A nanobody against a cupin domain from Nocardia

A tryptophan, followed along its strand by a histidine and a cysteine, marks the site described here on a cupin domain-containing protein from Nocardia. Around it lie short loops, a second strand bearing valines and glycine, and several glutamates. The binder was a nanobody, numbered here sequentially along its chain. None of the designs was made or assayed, so all structures and binding effects are predictions.

Target sequence: MKENLMYLEPKQAKVIFPPDIFTGLGWIDFIYRGRELSQARLNTLLFSPGSRTAWHCIGLGQTLHVTEGSGLVVARDEFVIPVRTGDTVRISPGEEYWQGAMPDSFVSMLALWEGDEVVVGEHIPDAEYAAAVSVARRLPAG

Starting nanobody: QVQLVESGGGLVQVGGSLRLSCVVSGSVSFKGKIGWYRQAPGKRREMVADIFKSGNAYYAGSVKGRFTISRDNAKKTSYLQMNNVKPEDTGVYYCRLFSKKVYWGQGTQVTVSS

A model of the two together, with the target as the first chain:
């Protein structure tokens, strides 16, 4: 068997946020997608101010790490976590949530998950987004 | 039009078993996550069990080991097998599908008699 110790992964072009999954403007960098034994999925998501995902859940959960800016992660039952540079949020398997940027900042997040079991629901209307932002602004810094 | 119809509820003695069914009909994808929630009088509706299309299932701590959720994707149906039932399991059991939207059934009553 021939084995490669390491190699440089080819660069991929950024993709604008698909409107069926996101509200507002942003970009996806596809960093890595495992194959065969590896089920790893790693992207960077760059959210413009006010942009956000739809409701979704991932079968094995997801880790979000904020590399720059200010945003929020919102679960069912009005559970809101404001996030900023350096913060890491672990979303448990099956949890329903959305994430996005604050209205006055970009936010960049590394998104790491496993497998392809992803369910995407409804978009977050402006009024619901604004309500979540209001909650986030009242929460104390961590 | 989408409908979730629960069946199989009723009266069951403590320690007994009951099987609930939820049939999903209408123009909806059965690719999402389907589950069971319950509501006792005067309490909030709580998750009991959820199951993905893959068969991966998640349970509330209070029912783990006693309840088993399953789904038949061909029949667009979910089942909740309730074993060793307790008085605390009494309530209205609702089927819930998370897909493009959240869909709820009308509920089926389960009453555990001592």
């Amino acid at each position: 068997m021939k084995e490669n110790l390491m190699y440089l992964e080819p660069k991929q072009a950024k993709v604008i946020f698909p409107p069926d999954i996101f509200t507002g403007l942003g970009w996806i960098d596809f960093i890595y997608r495992g194959r065969e034994l590896s089920q790893a999925r790693l992207n960077t998501l760059l959210f413009s101010p006010g942009s956000r995902t739809a409701w979704h859940c991932i079968g094995l959960g997801q880790t979000l790490h904020v590399t720059e800016g200010s945003g929020l992660v919102v679960a069912r039952d009005e559970f809101v976590i404001p996030v900023r540079t350096g913060d890491t949020v672990r979303i448990s398997p099956g949890e329903e949530y959305w994430q996005g940027a604050m209205p006055d900042s970009f936010v960049s997040m590394l998104a790491l998950w496993e497998g392809d079991e992803v369910v995407v629901g409804e978009h977050i209307p402006d009024a619901e987004y604004a309500a979540a932002v209001s909650v986030a602004r009242r929460l104390p810094a961590g | 039009q989408v409908q979730l119809v629960e069946s199989g509820g009723g009266l069951v003695q403590v320690g007994g078993s009951l099987r609930l069914s939820c049939v999903v009909s209408g123009s909806v994808s059965f690719k999402g996550k389907i589950g069971w929630y319950r509501q006792a009088p005067g309490k909030r509706r709580e998750m009991v069990a959820d199951i993905f299309k893959s068969g991966n299932a998640y349970y509330a701590g209070s029912v783990k080991g006693r309840f088993t959720i399953s789904r038949d994707n061909a029949k667009k149906t979910s089942y909740l097998q309730m074993n060793n039932v307790k008085p605390e399991d009494t309530g209205v059991y609702y089927c819930r599908l998370f897909s493009k939207k959240v869909y709820w059934g009308q509920g089926t009553q389960v009453t555990v008699s001592s």

At the start, the binder's F98, in CDR3, lay against target W55, H56, C57, E96, V119 and G121. Its F52, in CDR2, covered target C57, G59, G94, E117 and V119. Binder K33 and R96 formed salt bridges with target E96. Each step mutated the best design so far, called the parent.

The first step, K100→Y/K101→Y in CDR3, was predicted to be very detrimental to binding. In the parent, K100 made a main-chain hydrogen bond with target E122, and K101 rested against that glutamate. The variant could not be placed reliably. Two rings in place of flexible, positive side chains may have suited this acidic edge poorly.

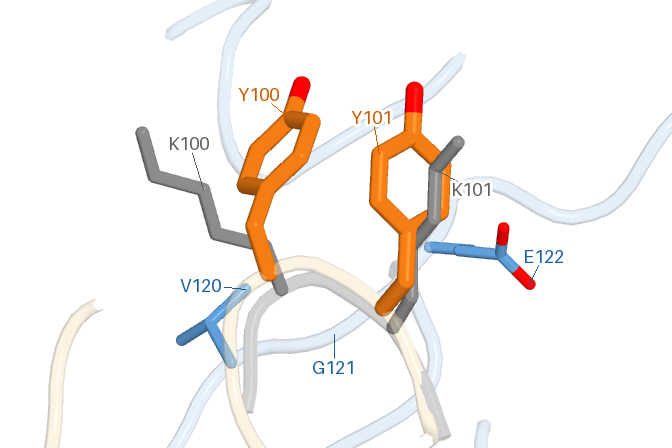
K100→Y/K101→Y overlaid on the parent's pose near target V120, G121 and E122, with old side chains gray, new ones orange and target residues blue. Throughout, dashed lines are the polar contacts of just the one model drawn; a bond that most other predictions lack is treated as absent in the text.

The Y58→F/F98→M/S99→F/V102→Q variant was modelled as a much worse binder than the parent. In CDR2, F58 lacked the hydroxyl that had bonded to the backbone of target G59. In CDR3, M98 lost touch with target C57, F99 only grazed the target, and Q102 gained hydrogen bonds to target E122. Losing the flat ring at 98 may have outweighed that gain.

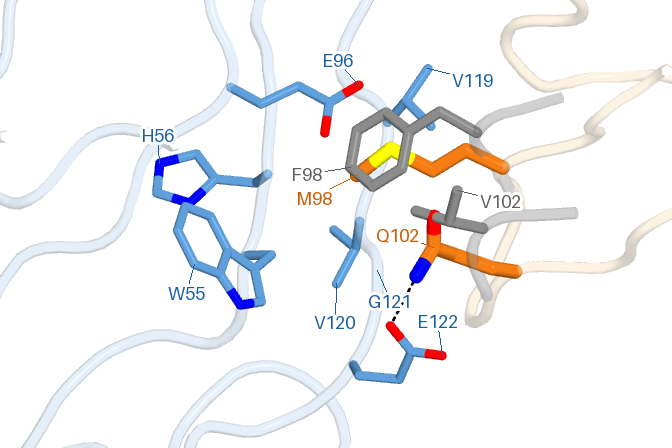
F98→M and V102→Q with target W55, H56, E96, V119 and E122.

Against the parent, S54→P/N56→R/Y58→F/K101→I likely lost on predicted binding. R56, in CDR2, gained a salt bridge with target E117, and I101 still met target E122. However, proline has neither a hydroxyl nor a backbone NH, and the hydrogen bonds from binder S54 to target E117 disappeared, as did the bond from Y58 to target G59. These losses plausibly explained the decline.

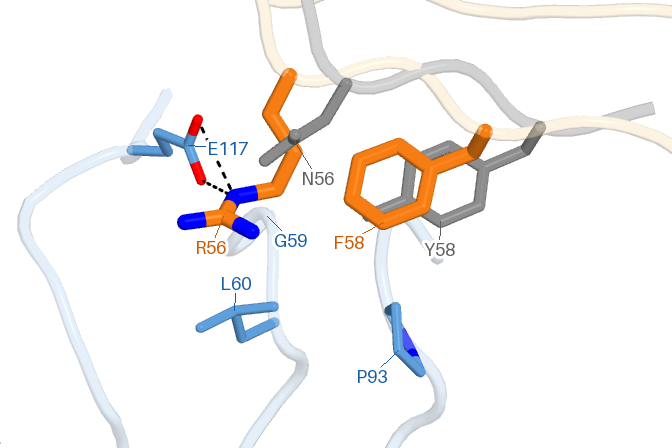
Y58→F and N56→R with target G59, L60, P93 and E117.

For computed binding, G32→D/K33→W/R96→K/F98→V was strongly detrimental. No dependable pose emerged. In CDR1, tryptophan removed the charge that K33 had offered target E96, and aspartate brought a negative charge toward an acidic site. In CDR3, the other partner of that glutamate was shortened, and valine was probably too small to replace F98.

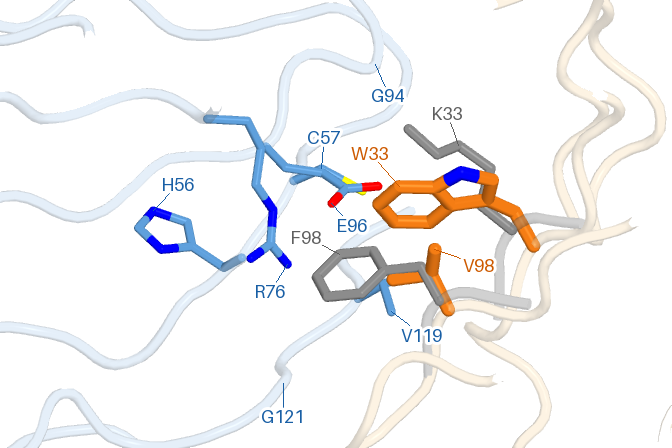
F98→V and K33→W overlaid on the parent's pose near target H56, C57, G94, E96 and V119.

The F52→A/R96→T/S99→P/K101→I variant was predicted to bind far less well than the parent. Its position on the target was also uncertain. Alanine could hardly cover the patch from target C57 to V119 as F52 had, and threonine could not form a salt bridge with target E96. Either loss might have sufficed.

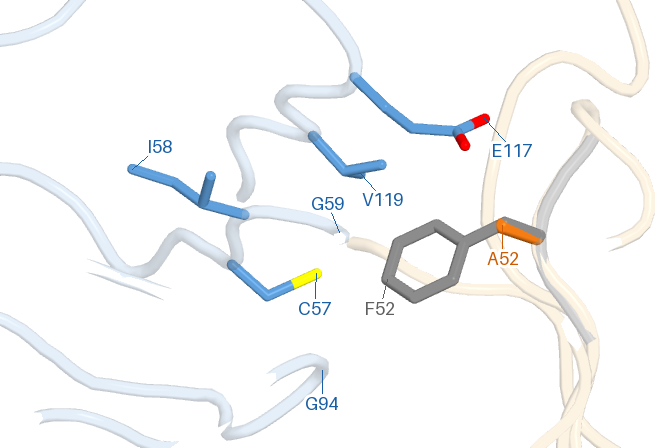
F52→A overlaid on the parent's pose near target C57, G59, G94, E117 and V119.

Compared with the parent, N56→R/K100→G likely won on modelled binding. N56 had only brushed target E117, whereas the longer arginine lay along target G59 and L60. G100 kept the main-chain bond to target E122 and added one to V120, perhaps because glycine let CDR3 settle against that strand. Both mutations were carried forward, their shares of the gain unresolved.

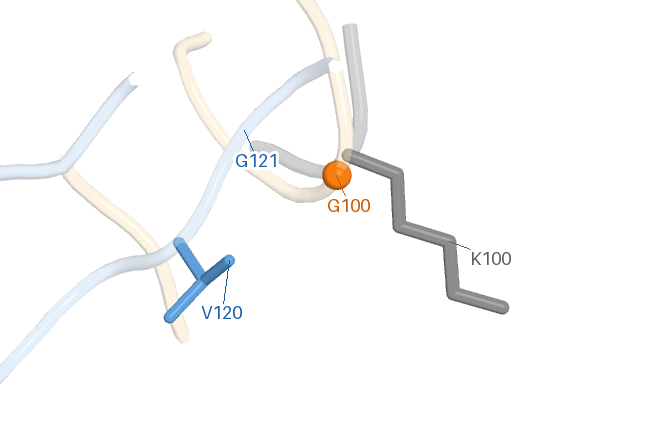
K100→G with target V120 and G121.

In the next step, R56→I/F98→L/G100→A/V102→Q was predicted to harm binding severely. The model found no convincing pose. The mutations shortened the side chain lying on target G59 and L60, removed the ring beside target W55, and put a methyl group where the binder's backbone met target V120. Their effects could not be separated.

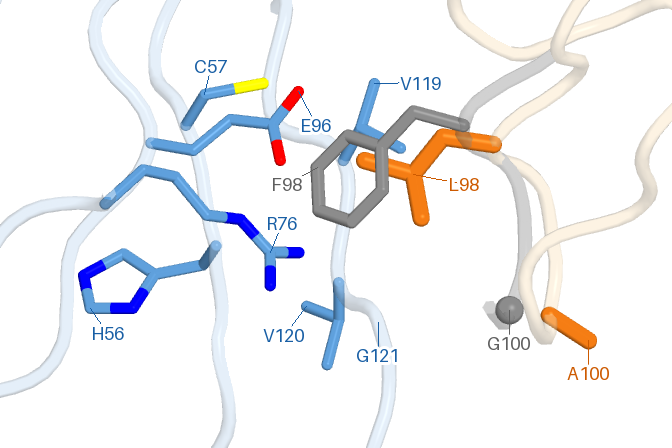
F98→L and G100→A with target H56, C57, E96, V119 and V120.

The K53→E variant was a better predicted binder than the parent. This CDR2 residue made only glancing contact with target E117, both before and after. The contacts did not explain the gain, and charge alone would have suggested the opposite. E53 was retained.

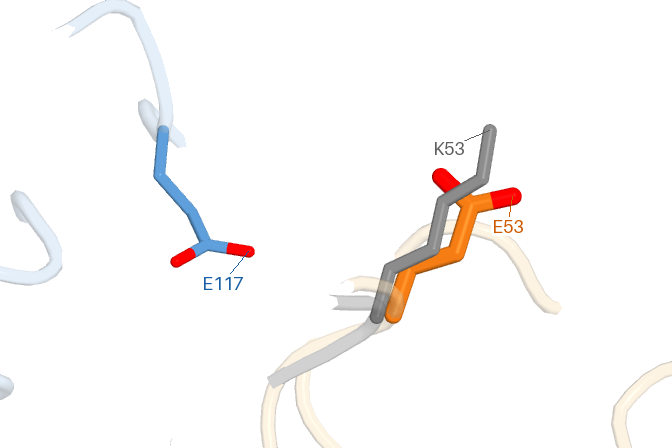
K53→E beside target E117.

Against this new parent, K33→S/F52→L/Y58→W/F98→G likely lost heavily on predicted binding. The nanobody took a different pose, with S33 on target V120, L52 reaching target D20 and I21, and W58 near target D116 and V118. G98 scarcely met the surface. With both phenylalanines and the lysine gone, too little may have remained to hold the original arrangement.

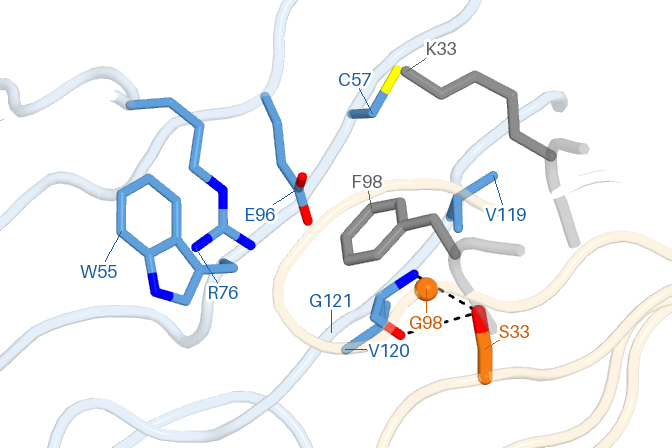
F98→G and K33→S with target W55, C57, E96, V119 and V120.

As modelled, F52→W/R56→L/S99→V/K101→R was highly detrimental to binding. The larger W52 reached target I58 and V118 but left G94. L56 still lay on target G59 and L60, yet could not keep the salt bridge that R56 made with target E117 in this parent. Contacts at binder positions 99 and 101 hardly changed, which suggested that the cost lay in CDR2.

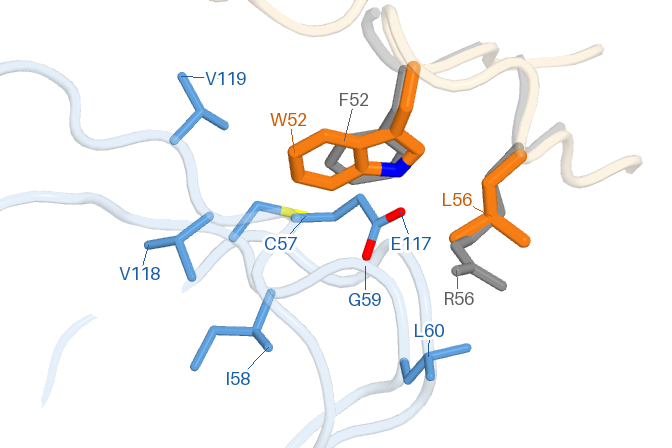
F52→W and R56→L with target C57, I58, G59, L60, E117 and V118.

The G32→E/Y58→N variant was expected to bind less well than the parent. E32, like the glycine, only skimmed target V119. The short N58 lost the bond to target G59 and most of the contact with P93. New hydrogen bonds elsewhere, from binder K31 to target D116 and binder V102 to target E122, apparently did not compensate.

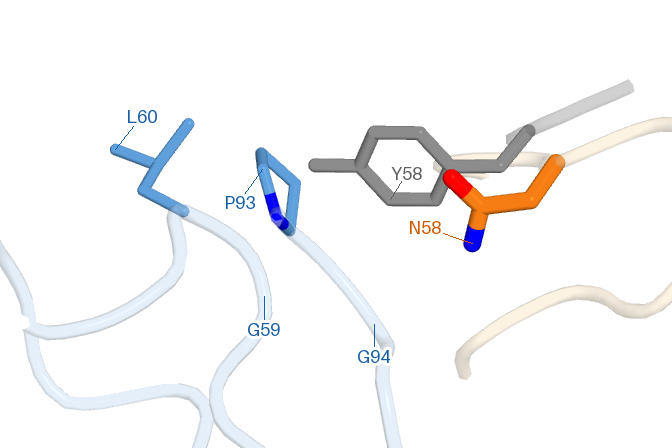
Y58→N with target G59, P93 and G94.

V102→T likely tied with the parent on predicted binding. Valine had made only faint contact with target R76, whereas threonine bonded to target E122 through both side chain and backbone. Meanwhile binder G100 lost its bond to that residue, so the exchange may have cancelled out. The parent was kept.

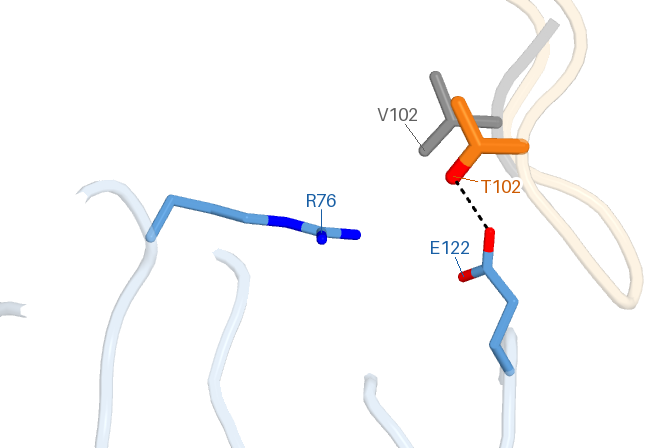
V102→T with target R76 and E122.

The combination G32→T/F52→Y/S54→Q/R96→K was computed to be very harmful to binding. No pose could be assigned with confidence, although two mutations looked conservative. A hydroxyl on the binder's ring at 52 may have found no room, and lysine at 96 may have engaged target E96 less well than arginine. Neither idea was tested alone.

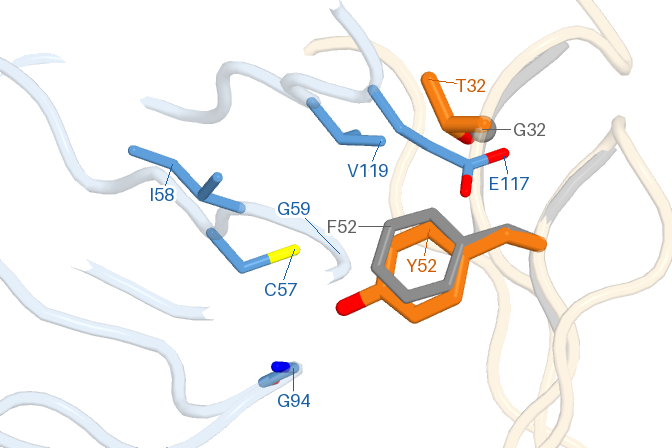
F52→Y and G32→T overlaid on the parent's pose near target C57, G59, G94, E117 and V119.

The S54→R/V102→Y variant was a far poorer predicted binder than the parent. Y102 gained hydrogen bonds to target R76, E96 and E122. R54, despite its complementary charge, lost the serine's bond to target E117 and formed no salt bridge. Position 54 may have needed a short donor, or the tyrosine may have disturbed the charged cluster around target E96.

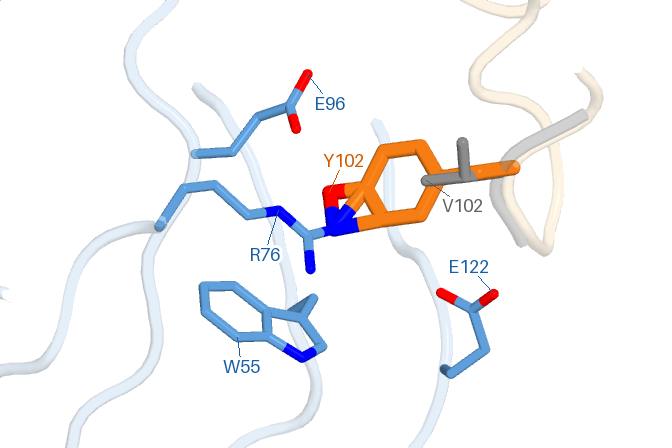
V102→Y with target W55, R76, E96 and E122.

Against the parent, G32→S/Y58→Q likely drew level on modelled binding. S32 remained marginal to the interface, and binder K31 gained a bond to the backbone of target D116. Q58 gave up the bond to target G59 but, unlike asparagine, stayed against P93. This suggested that covering the proline mattered more than the hydrogen bond. Neither mutation was adopted.

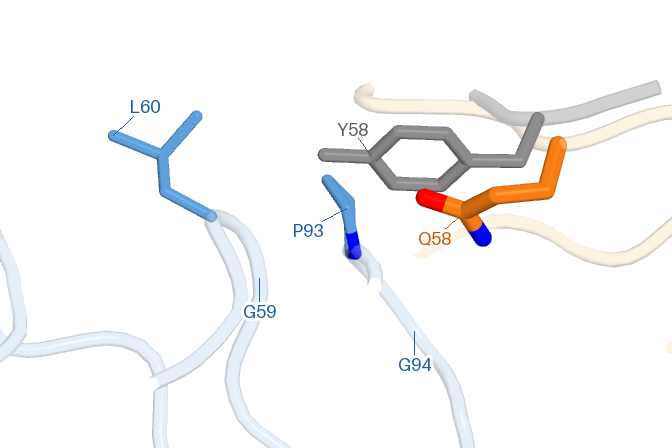
Y58→Q with target G59, P93 and G94.

For predicted binding, S54→T/Y58→L/S99→Y/V102→T was beneficial. T54 preserved the hydrogen bond to target E117 and added packing against it. L58 offered a nonpolar surface to target P93, while Y99 stayed peripheral. T102 again bonded to target E122, but it had been neutral alone, so the gain probably depended on the other mutations. All four passed into the new parent.

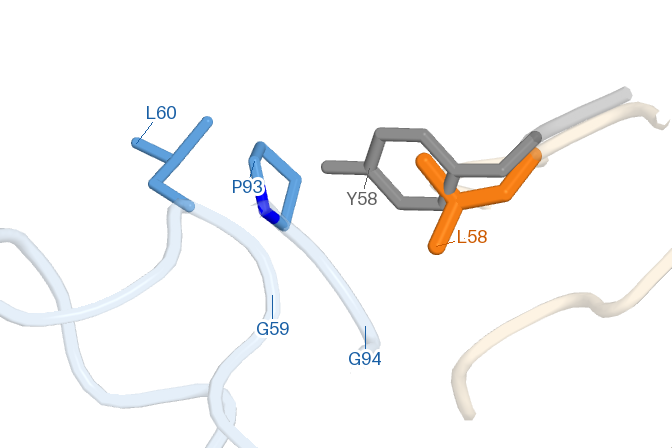
Y58→L with target G59, P93 and G94.

The G32→P/L58→I variant was modelled as a much weaker binder than the parent. I58 still lay against target P93. P32 lost even the light touch on target V119, and binder D50 came close to the like-charged target E96. Proline may have distorted CDR1 next to K33, though a cost from isoleucine's branching could not be excluded.

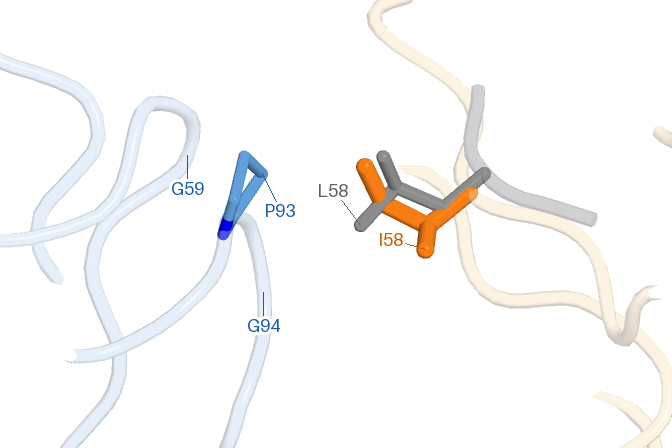
L58→I with target G59, P93 and G94.

The best design overall carried K53→E/S54→T/N56→R/Y58→L/S99→Y/K100→G/V102→T. It had a confidently modelled interface and was predicted to bind far better than the starting nanobody.

Final nanobody: QVQLVESGGGLVQVGGSLRLSCVVSGSVSFKGKIGWYRQAPGKRREMVADIFETGRALYAGSVKGRFTISRDNAKKTSYLQMNNVKPEDTGVYYCRLFYGKTYWGQGTQVTVSS

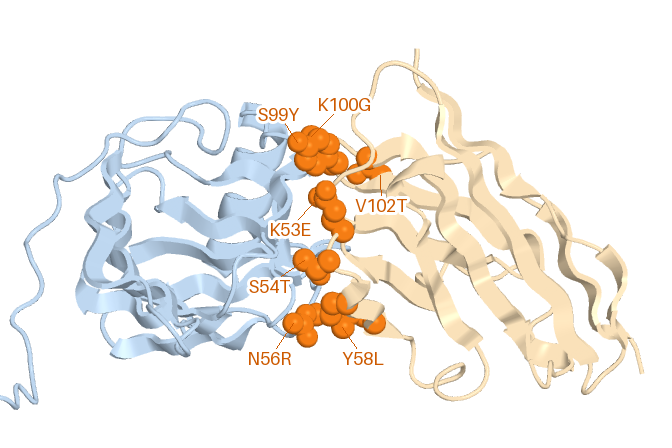
The final complex, with the target pale blue, the binder pale orange and the side chains that differ from the start as orange spheres.

The predictions favored phenylalanine at binder positions 52 and 98, covering the surface around target C57 and V119, with binder K33 and R96 paired to target E96. Every variant that altered one of these fared much worse, although none altered it alone. Around that core, they favored a small hydroxyl side chain at binder position 54 and arginine at 56 for target E117, glutamate at 53 for reasons unclear, and a side chain at 58, such as leucine, that covered target P93. In CDR3, glycine at 100 suited backbone pairing with target V120, while lysine at 101 and threonine at 102 met target E122. The predictions argued against resizing the two rings, removing the positive charges facing target E96, or putting anything larger than serine at binder position 32.